# A minibinder against an Enterobacter Myb-like protein

The binder covered a mostly helical surface near the N-terminus of a Myb-like domain-containing protein from Enterobacter sp. CGMCC 5087. Its second helix lay against a partly charged stretch, while its fourth met a largely nonpolar patch. All structures and effects on binding described here were computed, not measured.

Target sequence: MAGKIGCCSQTVSLWTEAEKDILRATYETGIDTKLICAMLPDRAPQSVTVMARNMGLSRPESIWRQDEIDVLNTYYPAEGKKIAARLPGRGPEAVKLKANELGIKFQGDDLYRVWSEEEWTLLAQNHLLPFARLRELFPQRSRASVSMARRRFRRNMYASHRK

Starting binder, 83 residues: MSKEELLARANAVYDDFVEKHGLPEKSAAVFKKYAKLFVEEDPEFLEELIDEYEKEPDPEAYELFIFDFGTGMLELERKRAAQ

Structure prediction before any mutation:
């Protein structure tokens, strides 16, 4: 019973070659990691990730092909994470994270600075409409963009010396 | 079914994984290693997995094959260690 002495590390039993072979076979396939963890019932999910990293394995979603990067450079500035529809196998959050990593900015991040003078004029003329109707005037703008623009317009209207 | 025929079917499934699902070559090497072991130790299990994948070889069938195969790899290891 006195077996192995725990020397302050977490109680990590050594990974068997079969367990490592499961990671070699499955980690880079892109299957749901919950399924990988279910194959390894004696291992916590964090332990699975750490061991895969120590073995030099990468999830396929962490490696981006050049054609995917070209799509980011071309379309992400205008469309943001919606470009996931152009990228089979990439979700909107993966697109956003990769764009941030590469320094590719979504133009919507500067909502009030990228709205044209014509757009601000149209907003000023119509800011009292019900929000659904106001959105119809800006079909190329997200709900959040229109909401934030109207809020900023109204704050500035009241903040400028009245009247 | 002969062992040679079953292994050939397994290798065809592996080729399909590479072609359709982007299976990496180093993952495929592990698949081939264990397919040889399953042919000897549990051919009915391997045949069942192949049969299910071939019914509709889509991404969900690919994921399920990998899950069942990986579970079987651990079971095979336990069985061999108990001998």
């Amino acid at each position: 019973m006195a077996g192995k002495i725990g020397c302050c590390s977490q109680t990590v039993s050594l990974w068997t070659e079969a367990e490592k072979d499961i990671l070699r076979a499955t980690y880079e396939t892109g299957i749901d990691t919950k399924l990988i963890c279910a194959m390894l019932p004696d291992r916590a999910p964090q332990s699975v990730t750490v061991m895969a990293r120590n073995m030099g394995l990468s999830r396929p979603e962490s490696i981006w092909r050049q054609d995917e990067i070209d799509v980011l450079n071309t379309y992400y500035p205008a469309e943001g994470k919606k470009i996931a529809a152009r990228l089979p196998g990439r979700g909107p959050e993966a697109v956003k994270l990769k764009a941030n990593e590469l320094g590719i900015k979504f133009q919507g991040d500067d909502l009030y600075r990228v709205w044209s003078e014509e757009e601000w004029t149209l907003l000023a003329q119509n800011h009292l409409l019900p929000f659904a109707r106001l959105r119809e005037l800006f079909p190329q703008r997200s709900r959040a963009s229109v909401s934030m623009a109207r809020r900023r317009f109204r704050r500035n209207m009241y903040a400028s010396h009245r009247k | 079914m002969s062992k040679e025929e079953l292994l050939a079917r397994a290798n065809a499934v592996y080729d399909d994984f590479v072609e359709k699902h982007g299976l990496p070559e180093k993952s495929a090497a592990v698949f081939k290693k264990y397919a040889k072991l399953f042919v000897e130790e549990d051919p009915e299990f391997l045949e069942e997995l192949i049969d299910e994948y071939e019914k509709e070889p889509d991404p969900e069938a690919y994921e399920l094959f990998i899950f069942d195969f990986g579970t079987g790899m651990l079971e095979l290891e336990r069985k061999r260690a108990a001998q």

Each candidate was made from, and compared with, the best design so far, called the reference. Residues belong to the binder unless assigned to the target.

## The helical faces and the loop beside them

The first candidate had alanine in place of Leu23, a loop residue that grazed target Thr29, and leucine in place of Glu63, which rested on target Ile31 and Leu35 from helix 4. Computed binding went down. No reliable binding geometry emerged, and the effects of the two substitutions could not be separated.

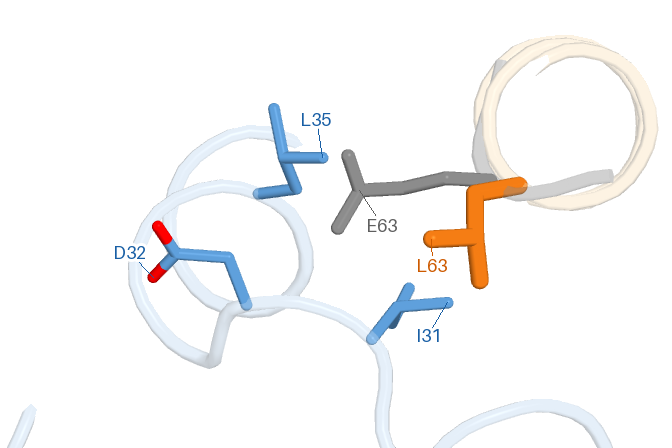
Leucine (orange) in place of Glu63 (gray), with target Ile31, Asp32 and Leu35 (blue). Only one of the repeated predictions is pictured each time, with dashes for its possible hydrogen bonds; a bond that most other predictions lack is treated as absent in the text.

Helix 2 received valine in place of Ser27, which hydrogen-bonded to the backbone of target Arg24, and lysine in place of Val30, which lay against target Asp21, Arg24 and Ala25. The pair was predicted to diminish binding. The binder's placement became uncertain, perhaps because this close approach required small side chains.

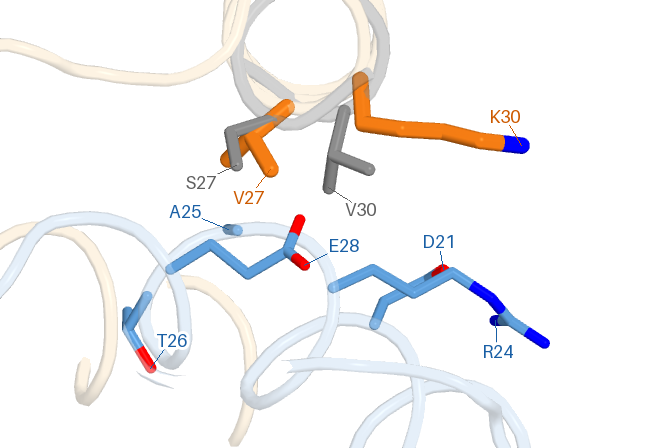
Valine in place of Ser27 and lysine in place of Val30, with target Asp21, Arg24 and Ala25.

Helix 4 took threonine in place of Ile66, which contacted target Thr26, Thr29 and Ile31, and lysine in place of Leu74, which skimmed target Glu19, Ile22, Met39 and Pro41. Predicted affinity was lower, with no well-defined complex. Added polarity probably suited this largely nonpolar surface poorly.

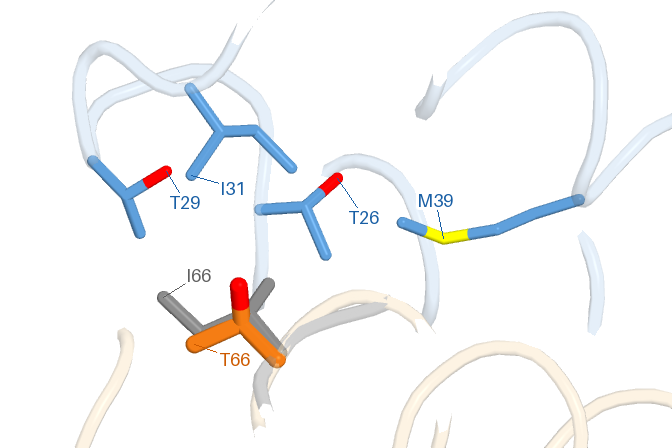
Threonine in place of Ile66, with target Thr26, Thr29 and Ile31.

Aspartate in place of Ser27, the backbone partner of target Arg24, came with lysine in place of Phe67, which covered target Leu35, Ala38 and Met39. This candidate was expected to be a weaker binder. It could not be positioned reliably, and burying either new charge may have been costly.

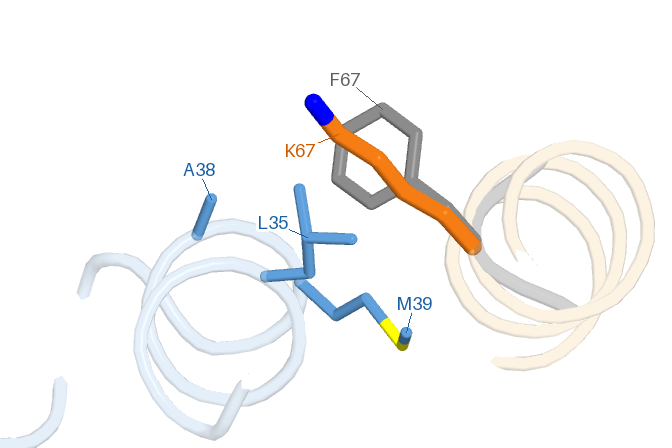
Lysine in place of Phe67, with target Leu35, Ala38 and Met39.

Glutamate in place of Ile66 changed only the side chain against target Thr26, Thr29 and Ile31. It was expected to hurt binding. The arrangement was unresolved, but the result suggested that a carboxylate was a poor replacement for hydrocarbon here.

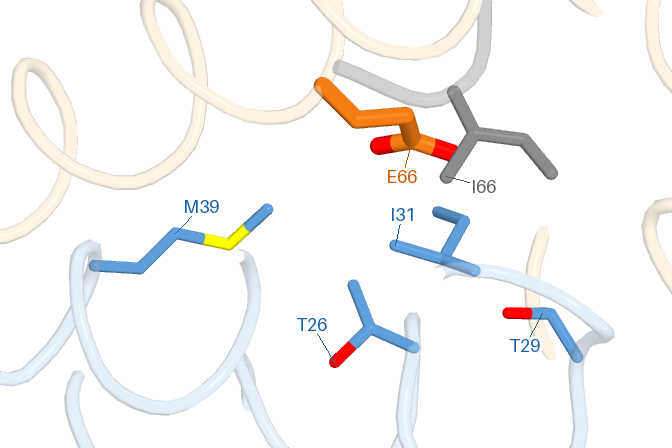
Glutamate in place of Ile66, with target Thr26, Thr29 and Ile31.

Farther along helix 4 came valine in place of Met73, which touched target Asp21 and Ile22, and arginine in place of Glu77, which touched target Ala18. Computed binding stayed about level. The binder shifted, with Arg77 against target Ala18 and Val73 just reaching it, suggesting that this end could accommodate different side chains.

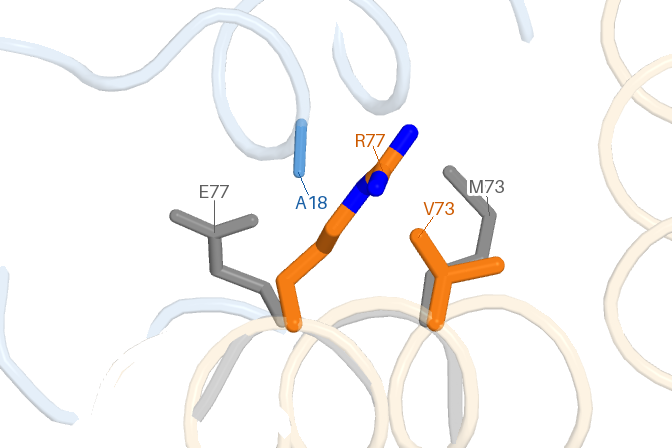
Valine in place of Met73 and arginine in place of Glu77, with target Ala18.

Another candidate combined tyrosine in place of Lys33, the salt-bridge partner of target Asp21, with phenylalanine in place of Leu74, at the edge of target Ile22 and Met39. Predicted affinity was lower, and no dependable fit was found. Either the lost charge pair or the added bulk could have been responsible.

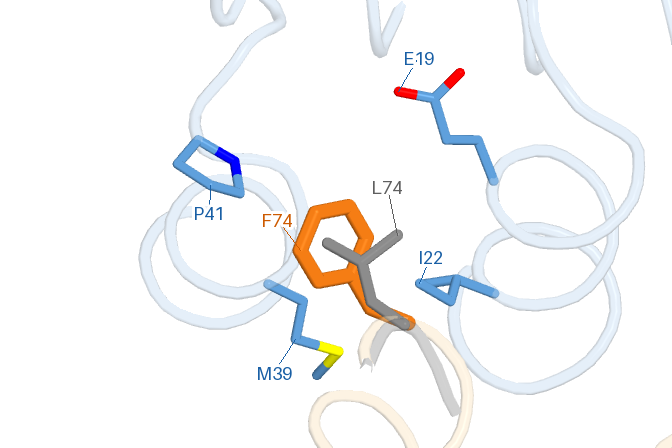
Phenylalanine in place of Leu74, with target Glu19, Ile22, Met39 and Pro41.

Glutamate in place of Ile66, beside target Ile31, returned with threonine in place of Leu74, which lightly touched target Ile22 and Met39. Computed binding went down, leaving the complex ill-defined. Since glutamate alone had done likewise, the threonine's part was unknown.

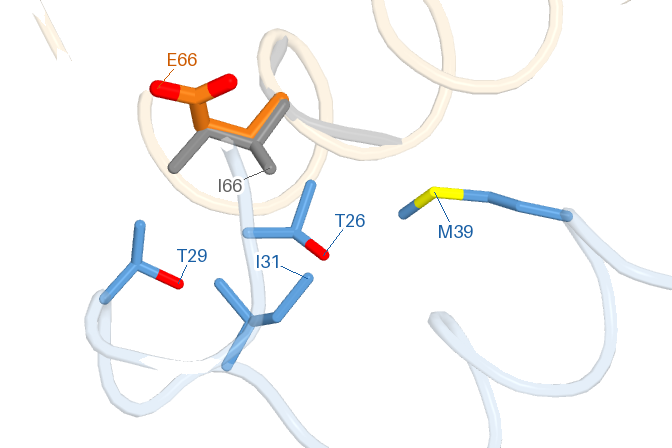
Glutamate in place of Ile66, with target Thr26, Thr29, Ile31 and Met39.

## The loop and helix 3

The starting design, still the reference, next took methionine in place of Leu23, barely within reach of target Thr29, and aspartate in place of Glu41, a helix 2 residue with no persistent target contact. Together they were predicted to boost binding greatly, and this became the reference. The binder repositioned, Met23 settled against target Thr29, and Glu77 gained a hydrogen bond to target Thr16. Flexible methionine may have fitted more closely, though neither substitution was tested alone.

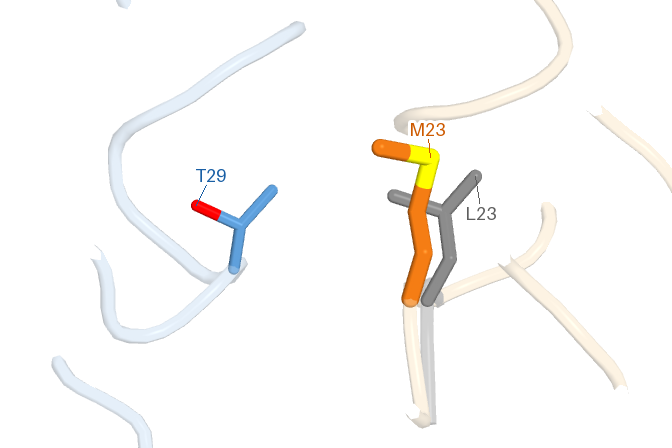
Methionine in place of Leu23, with target Thr29.

Glutamate in place of Lys55 reversed a charge on helix 3 that had no regular target partner. Predicted affinity was far lower. In a shifted complex, Glu55 met target Phe131 and hydrogen-bonded to the backbone of target Ala132. Pro24, Lys26 and Ser27 gained contacts, but Glu63 and Glu77 lost their hydrogen bonds to target Asp32 and Thr16, respectively. The new attachment may have drawn the binder out of a more favorable position.

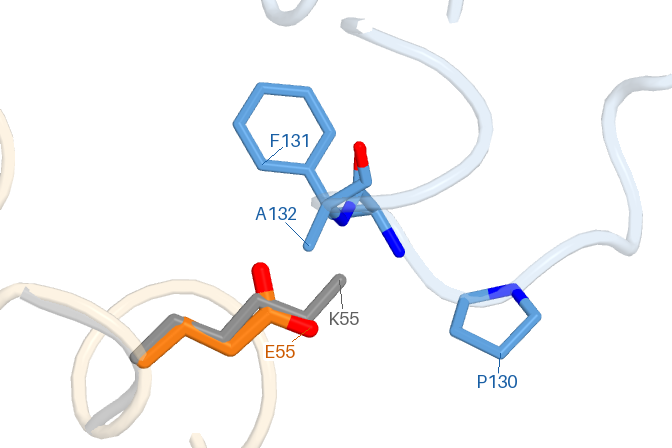
Glutamate in place of Lys55, with target Pro130, Phe131 and Ala132.

## Around target Ile31 and Asp21

Isoleucine in place of Glu63 removed a side chain that lay on target Ile31 and Leu35 and hydrogen-bonded to the backbone of target Asp32. Computed binding went up, and the substitution was carried forward. Ile63 only brushed target Ile31 and Leu35, while target Thr29 gained contact with Pro24 and lost it with Ile66. Removing charge beside nonpolar residues may have mattered more than close packing.

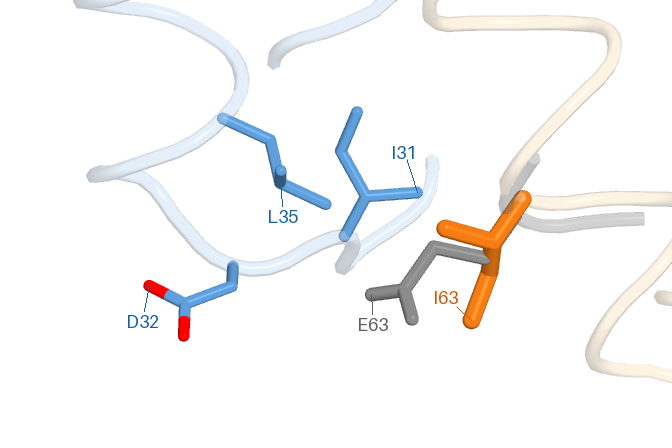
Isoleucine in place of Glu63, with target Ile31, Asp32 and Leu35.

Glutamate in place of Tyr34, which leaned on and hydrogen-bonded to target Asp21, accompanied tryptophan in place of Tyr62, which grazed target Thr29. This was expected to be a much weaker binder. No credible complex emerged. Repulsion between Glu34 and target Asp21 was plausible, but so was crowding by tryptophan.

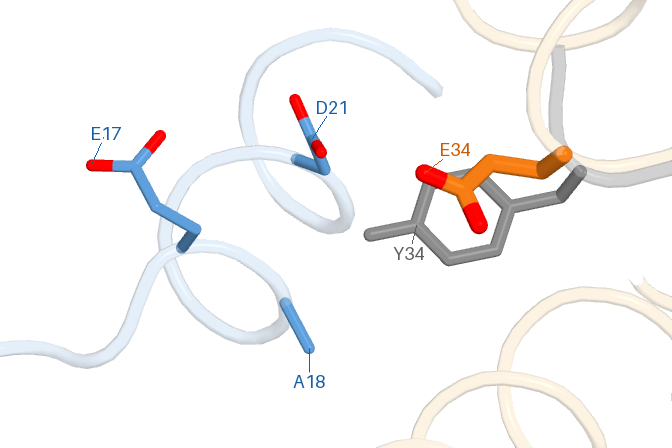
Glutamate in place of Tyr34, with target Glu17, Ala18 and Asp21.

## Outside the contact surface

Arginine in place of Lys32 on helix 2 and valine in place of Ile50 on helix 3 altered residues with no lasting target contact. Predicted affinity was higher, and both entered the reference. The binder moved, yet neither new residue engaged the target consistently, so the contacts did not explain the gain.

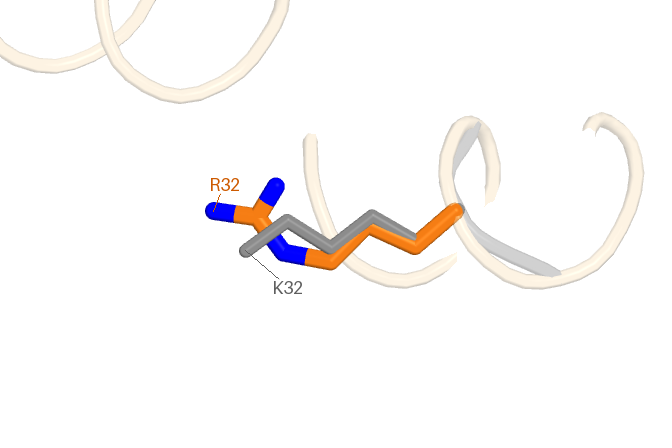
Arginine in place of Lys32, with no target residue near enough to draw.

Lysine in place of Glu60 reversed a helix 4 charge that also lacked a stable target partner. Computed binding was essentially unchanged, and the reference stood. Lys60 found no partner either, which probably explained the tolerance, although Phe67 lost touch with target Leu35.

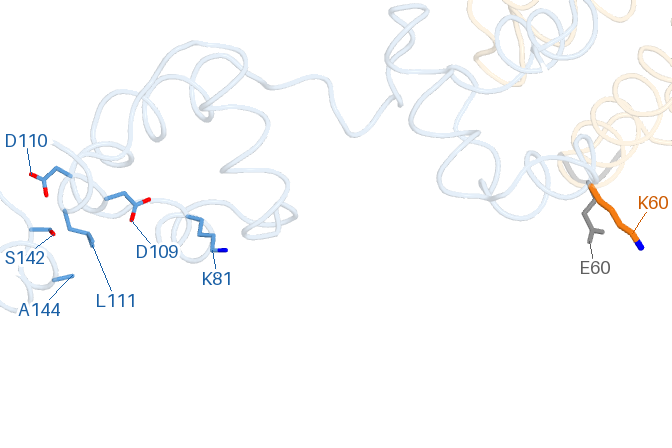
Lysine in place of Glu60, with target Lys81, Asp109, Asp110 and Leu111.

## Helix 4 and the loop edge

Alanine in place of Glu77 shortened a residue that touched and hydrogen-bonded to target Thr16 and Ala18. It was expected neither to help nor to hurt appreciably, and was not kept. The binder shifted and Ala77 scarcely reached target Ala18. Those hydrogen bonds may have offered little advantage over bonds to water.

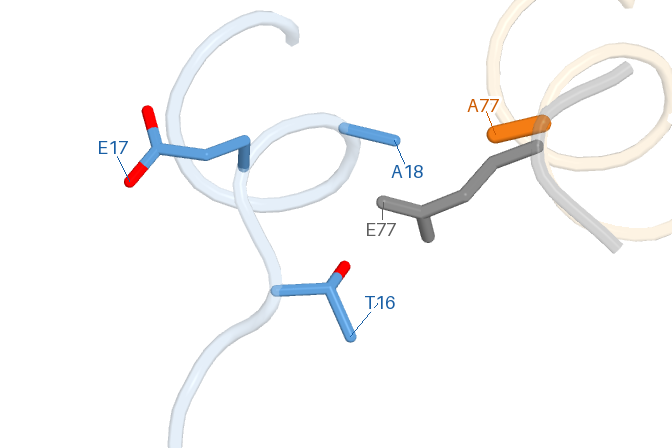
Alanine in place of Glu77, with target Thr16, Glu17 and Ala18.

Glutamate in place of Ile63, which now rested on target Ile31, was paired with alanine in place of Phe67, which spanned target Leu35, Ala38 and Met39. The combination was predicted to diminish binding. In the shifted complex, Glu63 touched target Ile31 and Leu35, Ala67 retained only target Leu35, and Glu77 lost its hydrogen bonds. Losing the ring probably reduced nonpolar burial, but restoring glutamate could also have explained the decline.

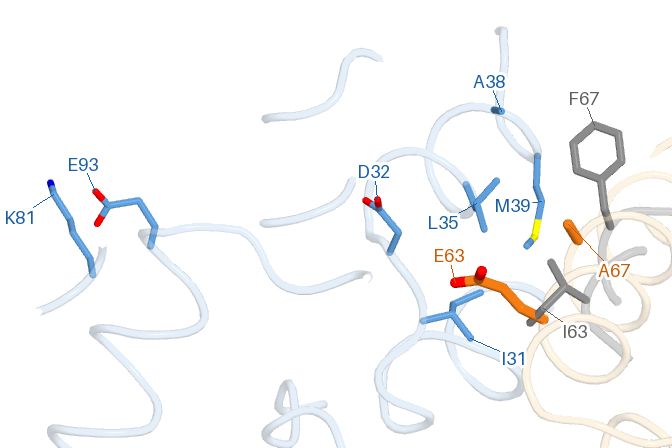
Glutamate in place of Ile63 and alanine in place of Phe67, with target Ile31, Leu35, Ala38 and Met39.

Lysine in place of Pro24, which sat against target Glu28 and Thr29, came with glutamine in place of Glu52, a helix 3 residue without sustained target contact. Computed binding went down sharply, and the binder's position was uncertain. Proline may have held the loop in shape, although its role was not isolated.

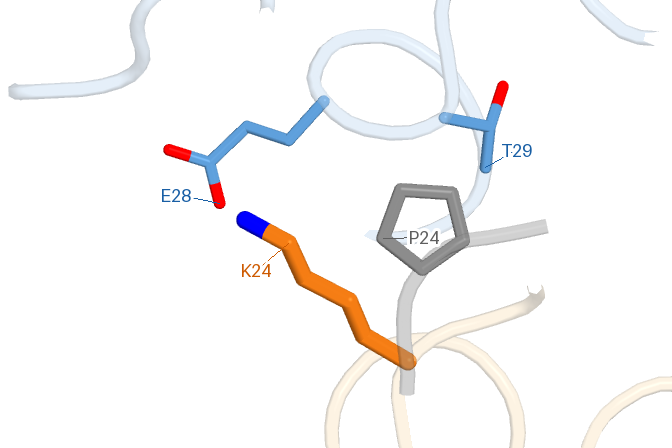
Lysine in place of Pro24, with target Glu28 and Thr29.

## The whole interface

The best design carried methionine in place of Leu23, arginine in place of Lys32, aspartate in place of Glu41, valine in place of Ile50 and isoleucine in place of Glu63. Its predicted affinity was far higher than the starting design's, and its interface was modelled with confidence.

Final sequence: MSKEELLARANAVYDDFVEKHGMPEKSAAVFRKYAKLFVEDDPEFLEELVDEYEKEPDPEAYILFIFDFGTGMLELERKRAAQ

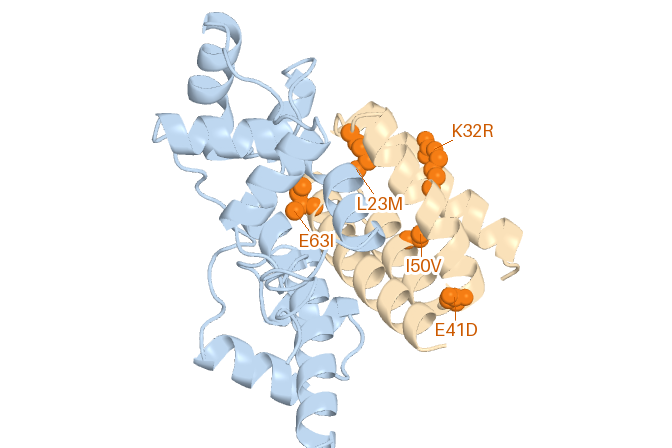
The final complex, with the target pale blue, the binder pale orange and the substituted side chains as orange spheres.

The predictions favored a nonpolar face on helix 4, with Ile63 and Ile66 on target Ile31 and Phe67 across target Leu35, Ala38 and Met39. On helix 2, the favored designs kept small Ser27 and Val30 against target Arg24 and Ala25, and offered target Asp21 a positive charge from Lys33 and a hydrogen bond from Tyr34. Met23 and Pro24 covered target Thr29, while positions 60, 73 and 77 tolerated the changes tried.

The clearest things to avoid, on these predictions, were glutamates at 55, 63 and 66, each isolated by a single substitution. Paired substitutions argued more tentatively against enlarging Ser27 or Val30 and against replacing Pro24, Lys33, Tyr34, Phe67 or Leu74.